Mutating a nanobody against a thioredoxin-like fold protein

The target, a thioredoxin-like fold domain-containing protein from unclassified Chloroflexota (possibly one domain of it): MEIKILCYRTPVCYSVWRVVQQAINQLSPQFPDADITINMIKDSTEIAKYTHNLLLPSLVINEKLICSGHIPSNEEVVAWLQVALATSGYQPVAMNG

The starting nanobody: QVQLQESGGGLVQAGGSLRLSCAKSGRTRVLNGMGWFRQAPGKEREFVAAIRQFDGSTNYADSVKGRFTILRDKGMNTAYLQMNSLEPEDTAVYYCAATTNDGPFPEAPKFWGQGTQVTVSS

In silico complex, binder last:
Amino acid sequence: MEIKILCYRTPVCYSVWRVVQQAINQLSPQFPDADITINMIKDSTEIAKYTHNLLLPSLVINEKLICSGHIPSNEEVVAWLQVALATSGYQPVAMNG
Amino acid sequence: QVQLQESGGGLVQAGGSLRLSCAKSGRTRVLNGMGWFRQAPGKEREFVAAIRQFDGSTNYADSVKGRFTILRDKGMNTAYLQMNSLEPEDTAVYYCAATTNDGPFPEAPKFWGQGTQVTVSS
Repeated sequence: MEIKILCYRTPVCYSVWRVVQQAINQLSPQFPDADITINMIKDSTEIAKYTHNLLLPSLVINEKLICSGHIPSNEEVVAWLQVALATSGYQPVAMNG
Repeated sequence: QVQLQESGGGLVQAGGSLRLSCAKSGRTRVLNGMGWFRQAPGKEREFVAAIRQFDGSTNYADSVKGRFTILRDKGMNTAYLQMNSLEPEDTAVYYCAATTNDGPFPEAPKFWGQGTQVTVSS
């Protein structure tokens, strides 16, 4: 499973990266063995593959543009990652103690 | 749950080299950084080196600059410490450490390995 963060300015890139990191770590008890790669994409040619109007920052999950033009909330990213993990074939482990 | 396991310690002559490895369990968990600390007998634990997940930037204690190099794999599931030009003063237990915080290493490591002994004979 691959997450791409499309951004030009490092502080914006880092803000999105932190939200994504926190969402992954919140989900990690349910999906302890998911193979998740996070890539920062600052190259305009690569960015253009996903968005035509260069609305940044943007988040791409498994080659699908998920949001553009703002830093997403933790809740949004958690919800999107839960769907993407299930779609990638990961099964959540039982959390009920 | 993140577990850290060091390897590569041992006995080496002064001027020699060693490479330590630290493997992270819990593949999904995304760390902010990994690093190394050391503790010599009768001394406080001290920072050695760290590397950040976000940009791969490194930081070193003054006592090891130019001699030690911290490395990682792409996923930061393994960190390495290449130690060159070893001196008897480098003798210590070396601990792998990791953090999920923004704060600068060394202030807030959250996860620790059990340590590996490095002994540098004169």

The site ran from a helical stretch of the target (T10 to S28) through a loop (F31 to A34) into a strand (D35 to M40). The binder met it with all three CDRs. Numbering is sequential along each chain, not by an antibody scheme. All structures and verdicts here came from computation, not measurement. Each step mutated the incumbent, the best design so far.

Step 1 was V30Y/Q53Y. Binder V30, in CDR1, packed on target Q21, I24 and I38, its backbone hydrogen bonding to Q21 and N25. Q53, in CDR2, lay against target W17. Here's my read: probably a large loss in predicted affinity. No reliable pose emerged. Tyrosine may be too bulky for valine's niche, though either mutation could be responsible.

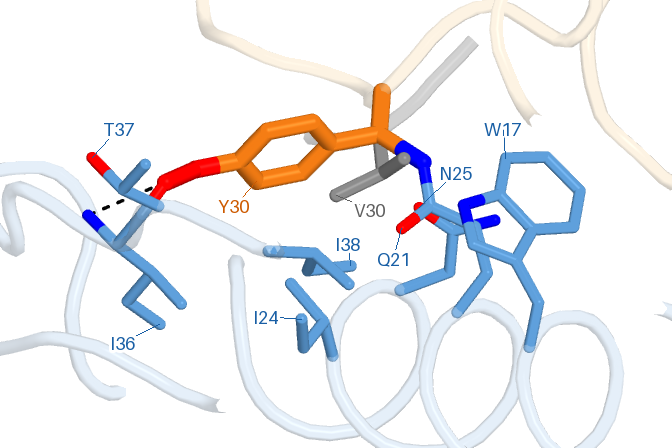
V30Y near target Q21, I24 and I38, with the old side chain gray, the new one orange and target residues blue. Each close-up shows one of several predicted models, with close polar atoms joined by dashes; the text counts only contacts that most of the models share.

Step 2 tried F54I/D102A. F54, in CDR2, covered target T10, C13, Y14, W17 and M40. D102, in CDR3, hydrogen bonded to target Y14 and formed a salt bridge with R18. Predicted binding worsened sharply, and the binder could not be placed with confidence. Giving up an aromatic ring and a polar anchor together plausibly cost too much.

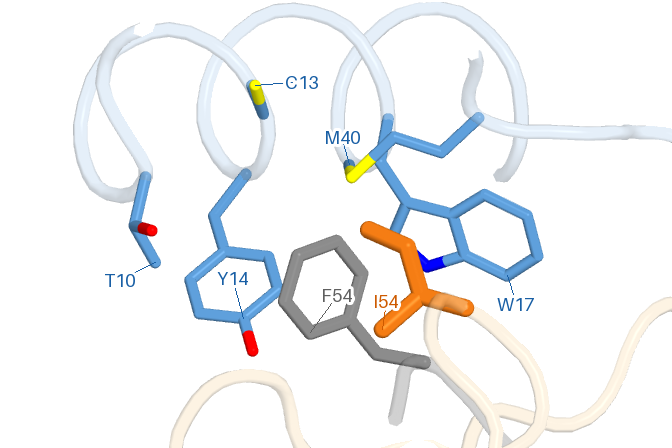
F54I beside target T10, C13, Y14, W17 and M40.

Step 3 made L31P/N32D in CDR1, where L31 grazed target W17 and Q21, and N32 hydrogen bonded to Q21. The pair was a major setback for modelled binding. With no trustworthy structure, I can only suggest that proline distorted the loop or the new charge was poorly accommodated.

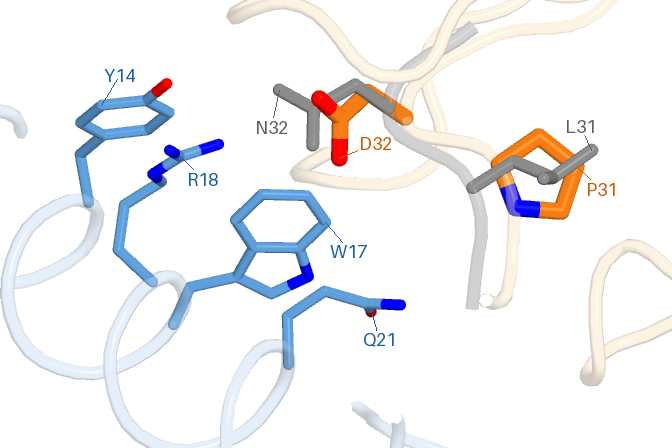
N32D and L31P near target Y14, W17, R18 and Q21.

Step 4 was T28L/R52V. T28, in CDR1, packed on target S28, F31 and P32 and hydrogen bonded to the backbone from F31 to A34. R52, in CDR2, only brushed target Y14. I read this as a large predicted loss. The pose was uncertain, but leucine lacks the hydroxyl that let threonine bond to that loop.

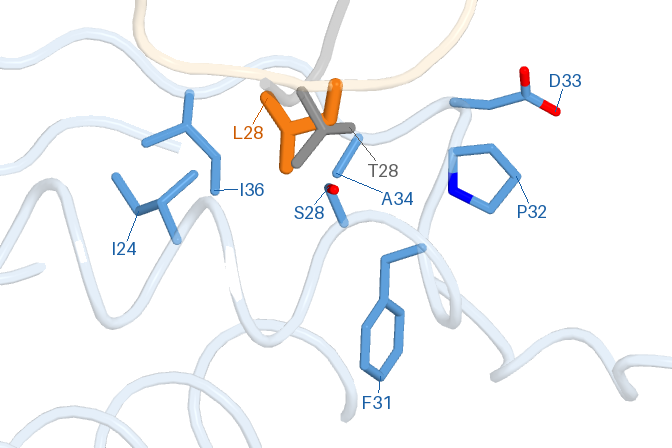
T28L by target S28 and the F31 to A34 loop.

Step 5, T28I/D102W, replaced the same loop-binding threonine and the aspartate that held target Y14 and R18. Computed binding fell steeply, again without a dependable pose. Isoleucine keeps threonine's branching but not its hydroxyl, and tryptophan cannot form a salt bridge, so both ends of the interface may have suffered.

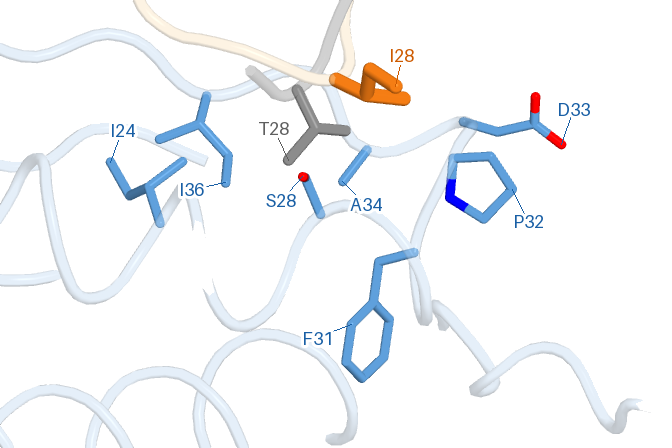
T28I by target S28 and the F31 to A34 loop.

Step 6 brought R29L/D102N. R29, in CDR1, rested on target N25, while D102 still engaged Y14 and R18. This was an improvement in predicted binding and became the incumbent. L29 stayed on N25, and N102 kept the Y14 hydrogen bond without the salt bridge. Binder V30 gained contact with W17, and N32 and R52 with Y14. The salt bridge thus looked dispensable, though neither mutation can be credited alone.

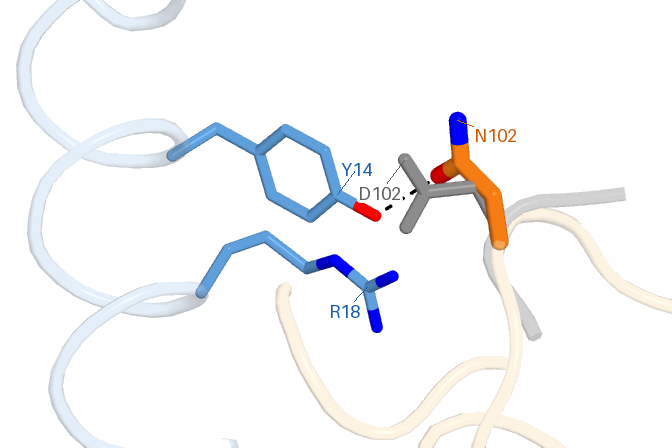
D102N with target Y14 and R18.

Step 7 was G26P/L29Y/N32A, all in CDR1. G26 hardly reached target P32, L29 lay on N25, and N32 now hydrogen bonded to Y14 and packed on W17. My read is a gain in predicted affinity, and all three were carried forward. P26 packed on target P32, Y29 remained on N25, and binder T28 added packing on A34. A32 made only glancing contact, and R52 eased off Y14. Proline may have stiffened the loop while adding nonpolar contact.

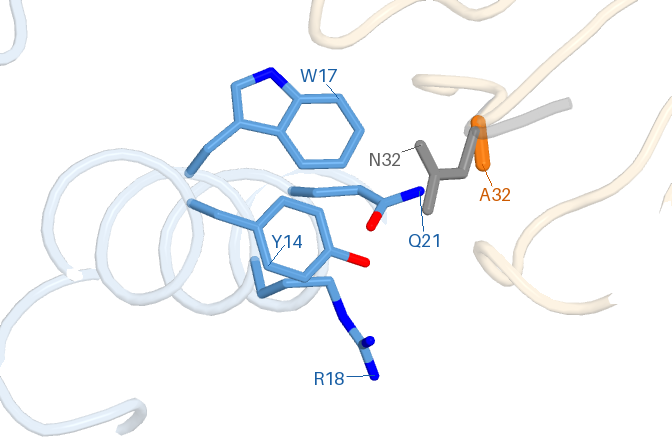
N32A near target Y14, W17, R18 and Q21.

Step 8 tried P26G/T28L, replacing the proline on target P32 and the threonine bonded to the surrounding backbone. Modelled binding got much worse. G26 had no stable contact, L28 packed on S28 and P32 without threonine's hydrogen bonds, and binder R27 lost its backbone bond to P32. The grip on the target loop had apparently loosened.

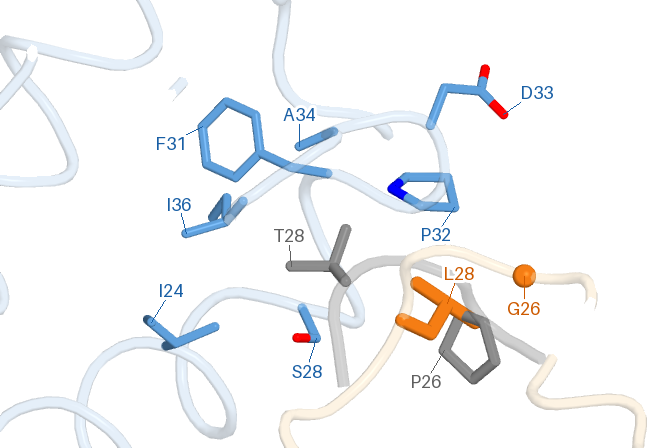
T28L and P26G near target S28, F31, P32 and A34.

Step 9 made T28F/F54L, changing that threonine again along with the ring spanning target T10 to M40. The pair was roughly neutral for predicted binding, so the incumbent stayed. F28 packed broadly on target I24, L27, S28, F31, P32, A34, I36 and L85, with its backbone bonded to S28, P32 and A34. L54 kept Y14, W17 and M40 but lost T10 and C13. Extensive aromatic packing can perhaps stand in for the hydroxyl at 28.

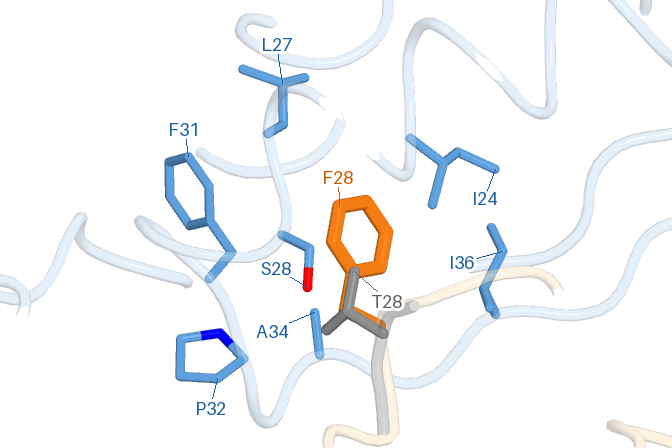
T28F among target I24, L27, S28, F31, P32, A34 and I36.

Step 10 was N102D/P109V in CDR3. N102 hydrogen bonded to and packed on target Y14, while P109 had no lasting contact. I read it as a predicted gain, and it became the incumbent. D102 made the same Y14 contacts without recovering the R18 salt bridge, and V109 stayed off the target. The contacts do not explain this result.

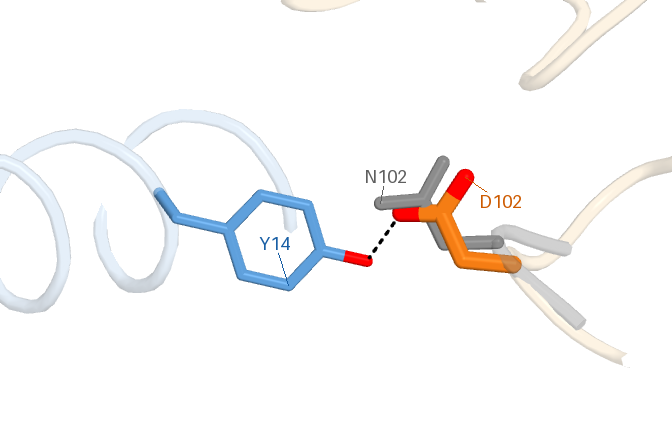
N102D beside target Y14.

Step 11 tried V30G/F54Y, altering the valine on target Q21, I24 and I38 and the ring on the patch around W17. Computed binding dropped heavily. Y54 kept that packing and added hydrogen bonds to the T10 and Y14 backbone. G30 retained only its N25 backbone bond, and binder T100 lost its backbone bonds to R18 and Q21. I suspect the missing valine side chain, though tyrosine was not tested alone.

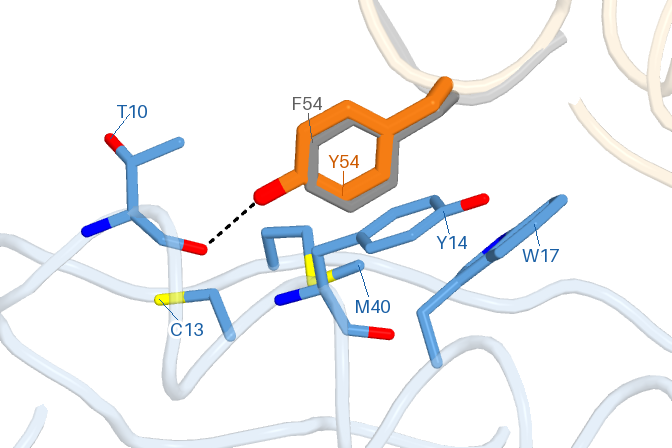
F54Y with target T10, C13, Y14, W17 and M40.

Step 12 was P26M/Q53E/F54L. P26 sat on target P32, Q53 on W17, and F54 across its usual patch. The combination was a setback for predicted binding. M26 reached S28 as well as P32, and E53 stayed on W17, but L54 lacked T10 and C13. Binder D102 traded Y14 for the R18 salt bridge, and T100 lost its R18 bond. The smaller residue at 54 may have unsettled CDR3, which shares Y14 with it.

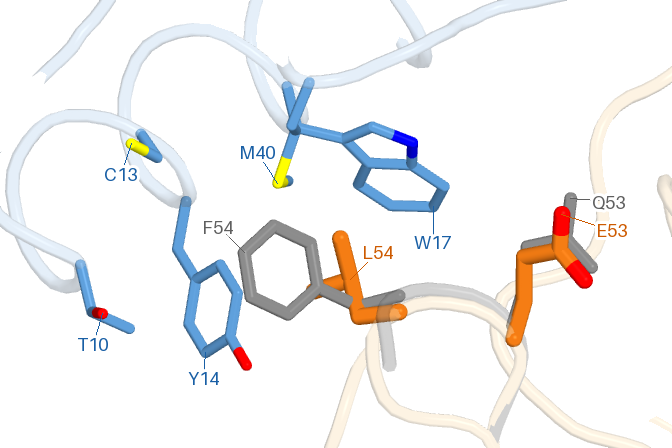
F54L and Q53E near target T10, C13, Y14, W17 and M40.

Step 13 made Y29Q/F54L, replacing the rings on target N25 and on the W17 patch. My read is a large loss in predicted affinity. Q29 added a hydrogen bond to N25, but L54 again missed T10 and C13, and D102 again gave up its Y14 bond while pairing with R18. The new polar contacts seemingly could not repay what was lost.

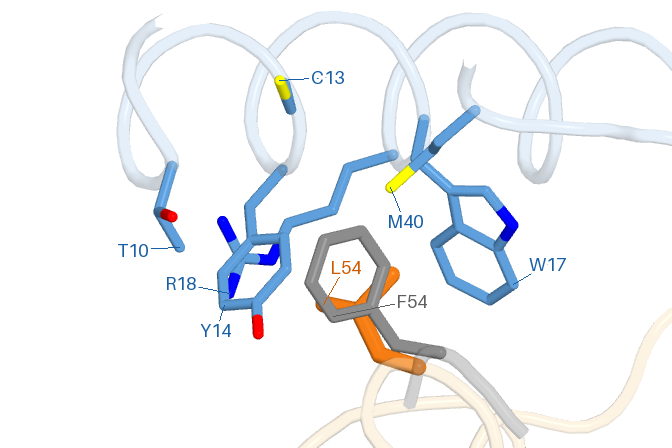
F54L with target T10, C13, Y14, W17, R18 and M40.

Step 14 tried T28L/Y29N, where T28 bonded to the target loop and Y29 leaned on N25. Modelled binding worsened greatly. L28 packed widely, reaching I24 and I36, but lacked the hydroxyl's bonds, and N29 only skimmed N25 and S28. Leucine may be too small to compensate as phenylalanine seemed to, although it never appeared without a second mutation.

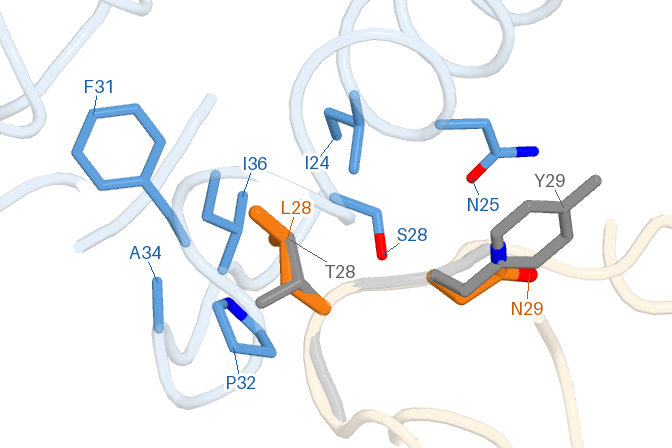
T28L and Y29N near target I24, N25, S28, F31 and P32.

Step 15 was V30A/R52M/N101R. V30 packed on target Q21, I24 and I38, while R52 and CDR3's N101 just brushed Y14 and R18, respectively. This set predicted binding back. A30 kept its backbone bonds but no longer reached I38, and neither M52 nor R101 held a contact. Underfilling at 30 is a plausible cause.

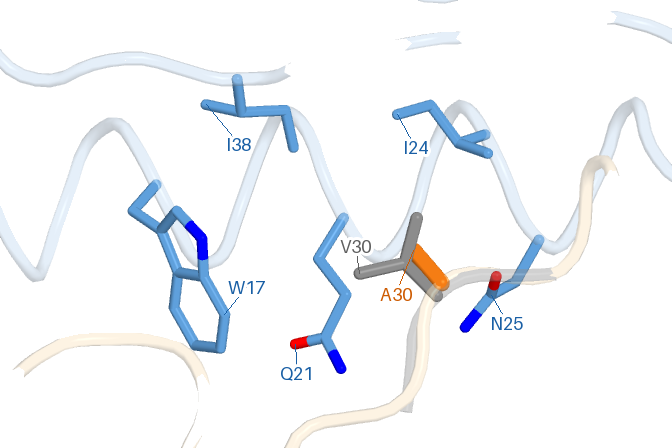
V30A near target Q21, I24, N25 and I38.

Step 16 made R27P/F54V. R27, in CDR1, had a backbone bond to target P32 and packed on D33, A34 and D35, while F54 covered the W17 patch. I read this as a predicted loss. P27 made only faint contact, consistent with proline having no backbone NH to donate. V54 lost T10 and C13, and binder D55 hydrogen bonded to Y14 as D102 stopped doing so.

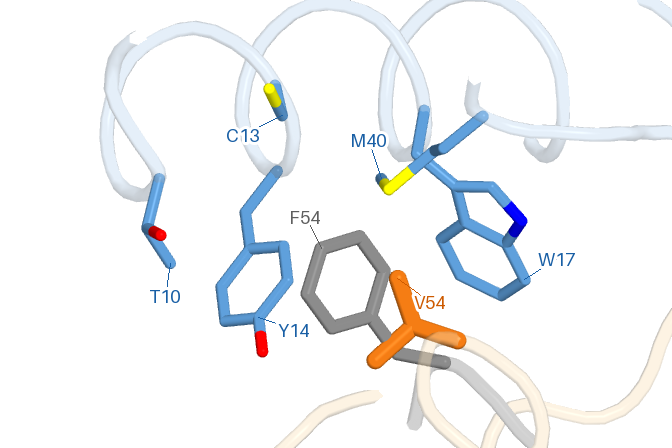
F54V beside target T10, C13, Y14, W17 and M40.

Step 17 was Y29S/L31V/A32R. Y29 packed on target N25, while L31 and A32 lightly touched W17 and Q21. Computed binding became far worse. The pose shifted, with R32 on W17, S29 off N25 and V31 out of contact. Binder T28 lost its bonds to D33 and A34, and V30 its bond to Q21. The long arginine may have pushed CDR1 out of position.

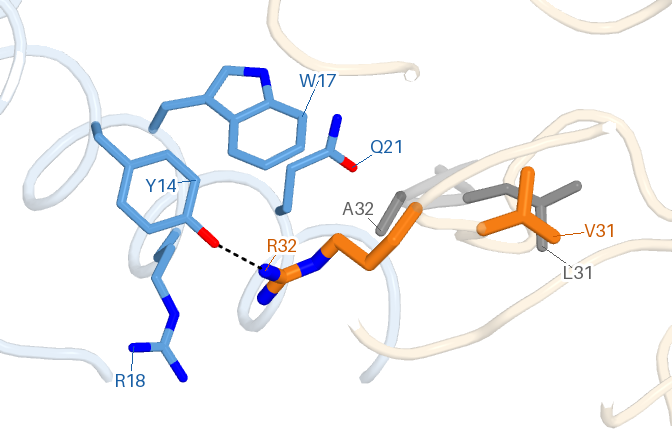
A32R and L31V near target Y14, W17, R18 and Q21.

The best design came from step 10 and carried G26P/R29Y/N32A/P109V, with position 102 back at aspartate. It had a confidently modelled interface and was predicted to bind far better than the start.

Its sequence: QVQLQESGGGLVQAGGSLRLSCAKSPRTYVLAGMGWFRQAPGKEREFVAAIRQFDGSTNYADSVKGRFTILRDKGMNTAYLQMNSLEPEDTAVYYCAATTNDGPFPEAVKFWGQGTQVTVSS

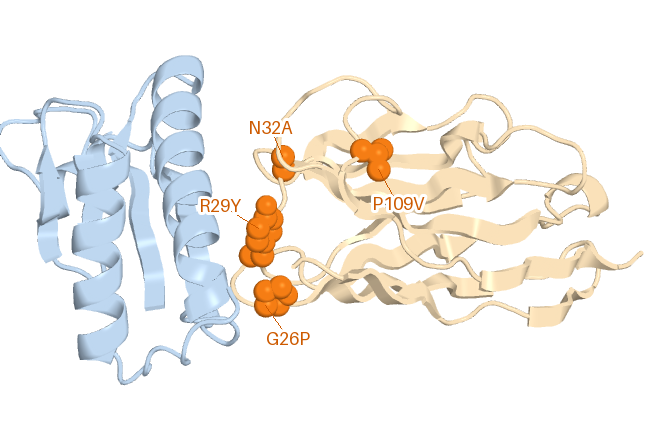
The whole final complex, target pale blue and binder pale orange, with side chains that differ from the start as orange spheres.

For this target, the predictions favor a CDR1 that grips the F31 to A34 loop, with proline at binder position 26, a free backbone NH at 27 and threonine at 28. Phenylalanine at 28 looked like a possible alternative. They also favor a large side chain at 29 against target N25, valine at 30 reaching I24 and I38, and a small residue at 32. Phenylalanine at 54 best covered the patch from T10 to M40 among the winning and neutral designs. In CDR3, they favor T100's backbone against R18 and Q21, and aspartate or asparagine at 102 bonded to Y14, with no need for the R18 salt bridge.

Since the mutations came in groups, the warnings are inferences. The predictions argue against leucine or isoleucine at 28, proline at 27, small polar residues at 29, shrinking or greatly enlarging 30, and, in most combinations, aliphatic residues at 54.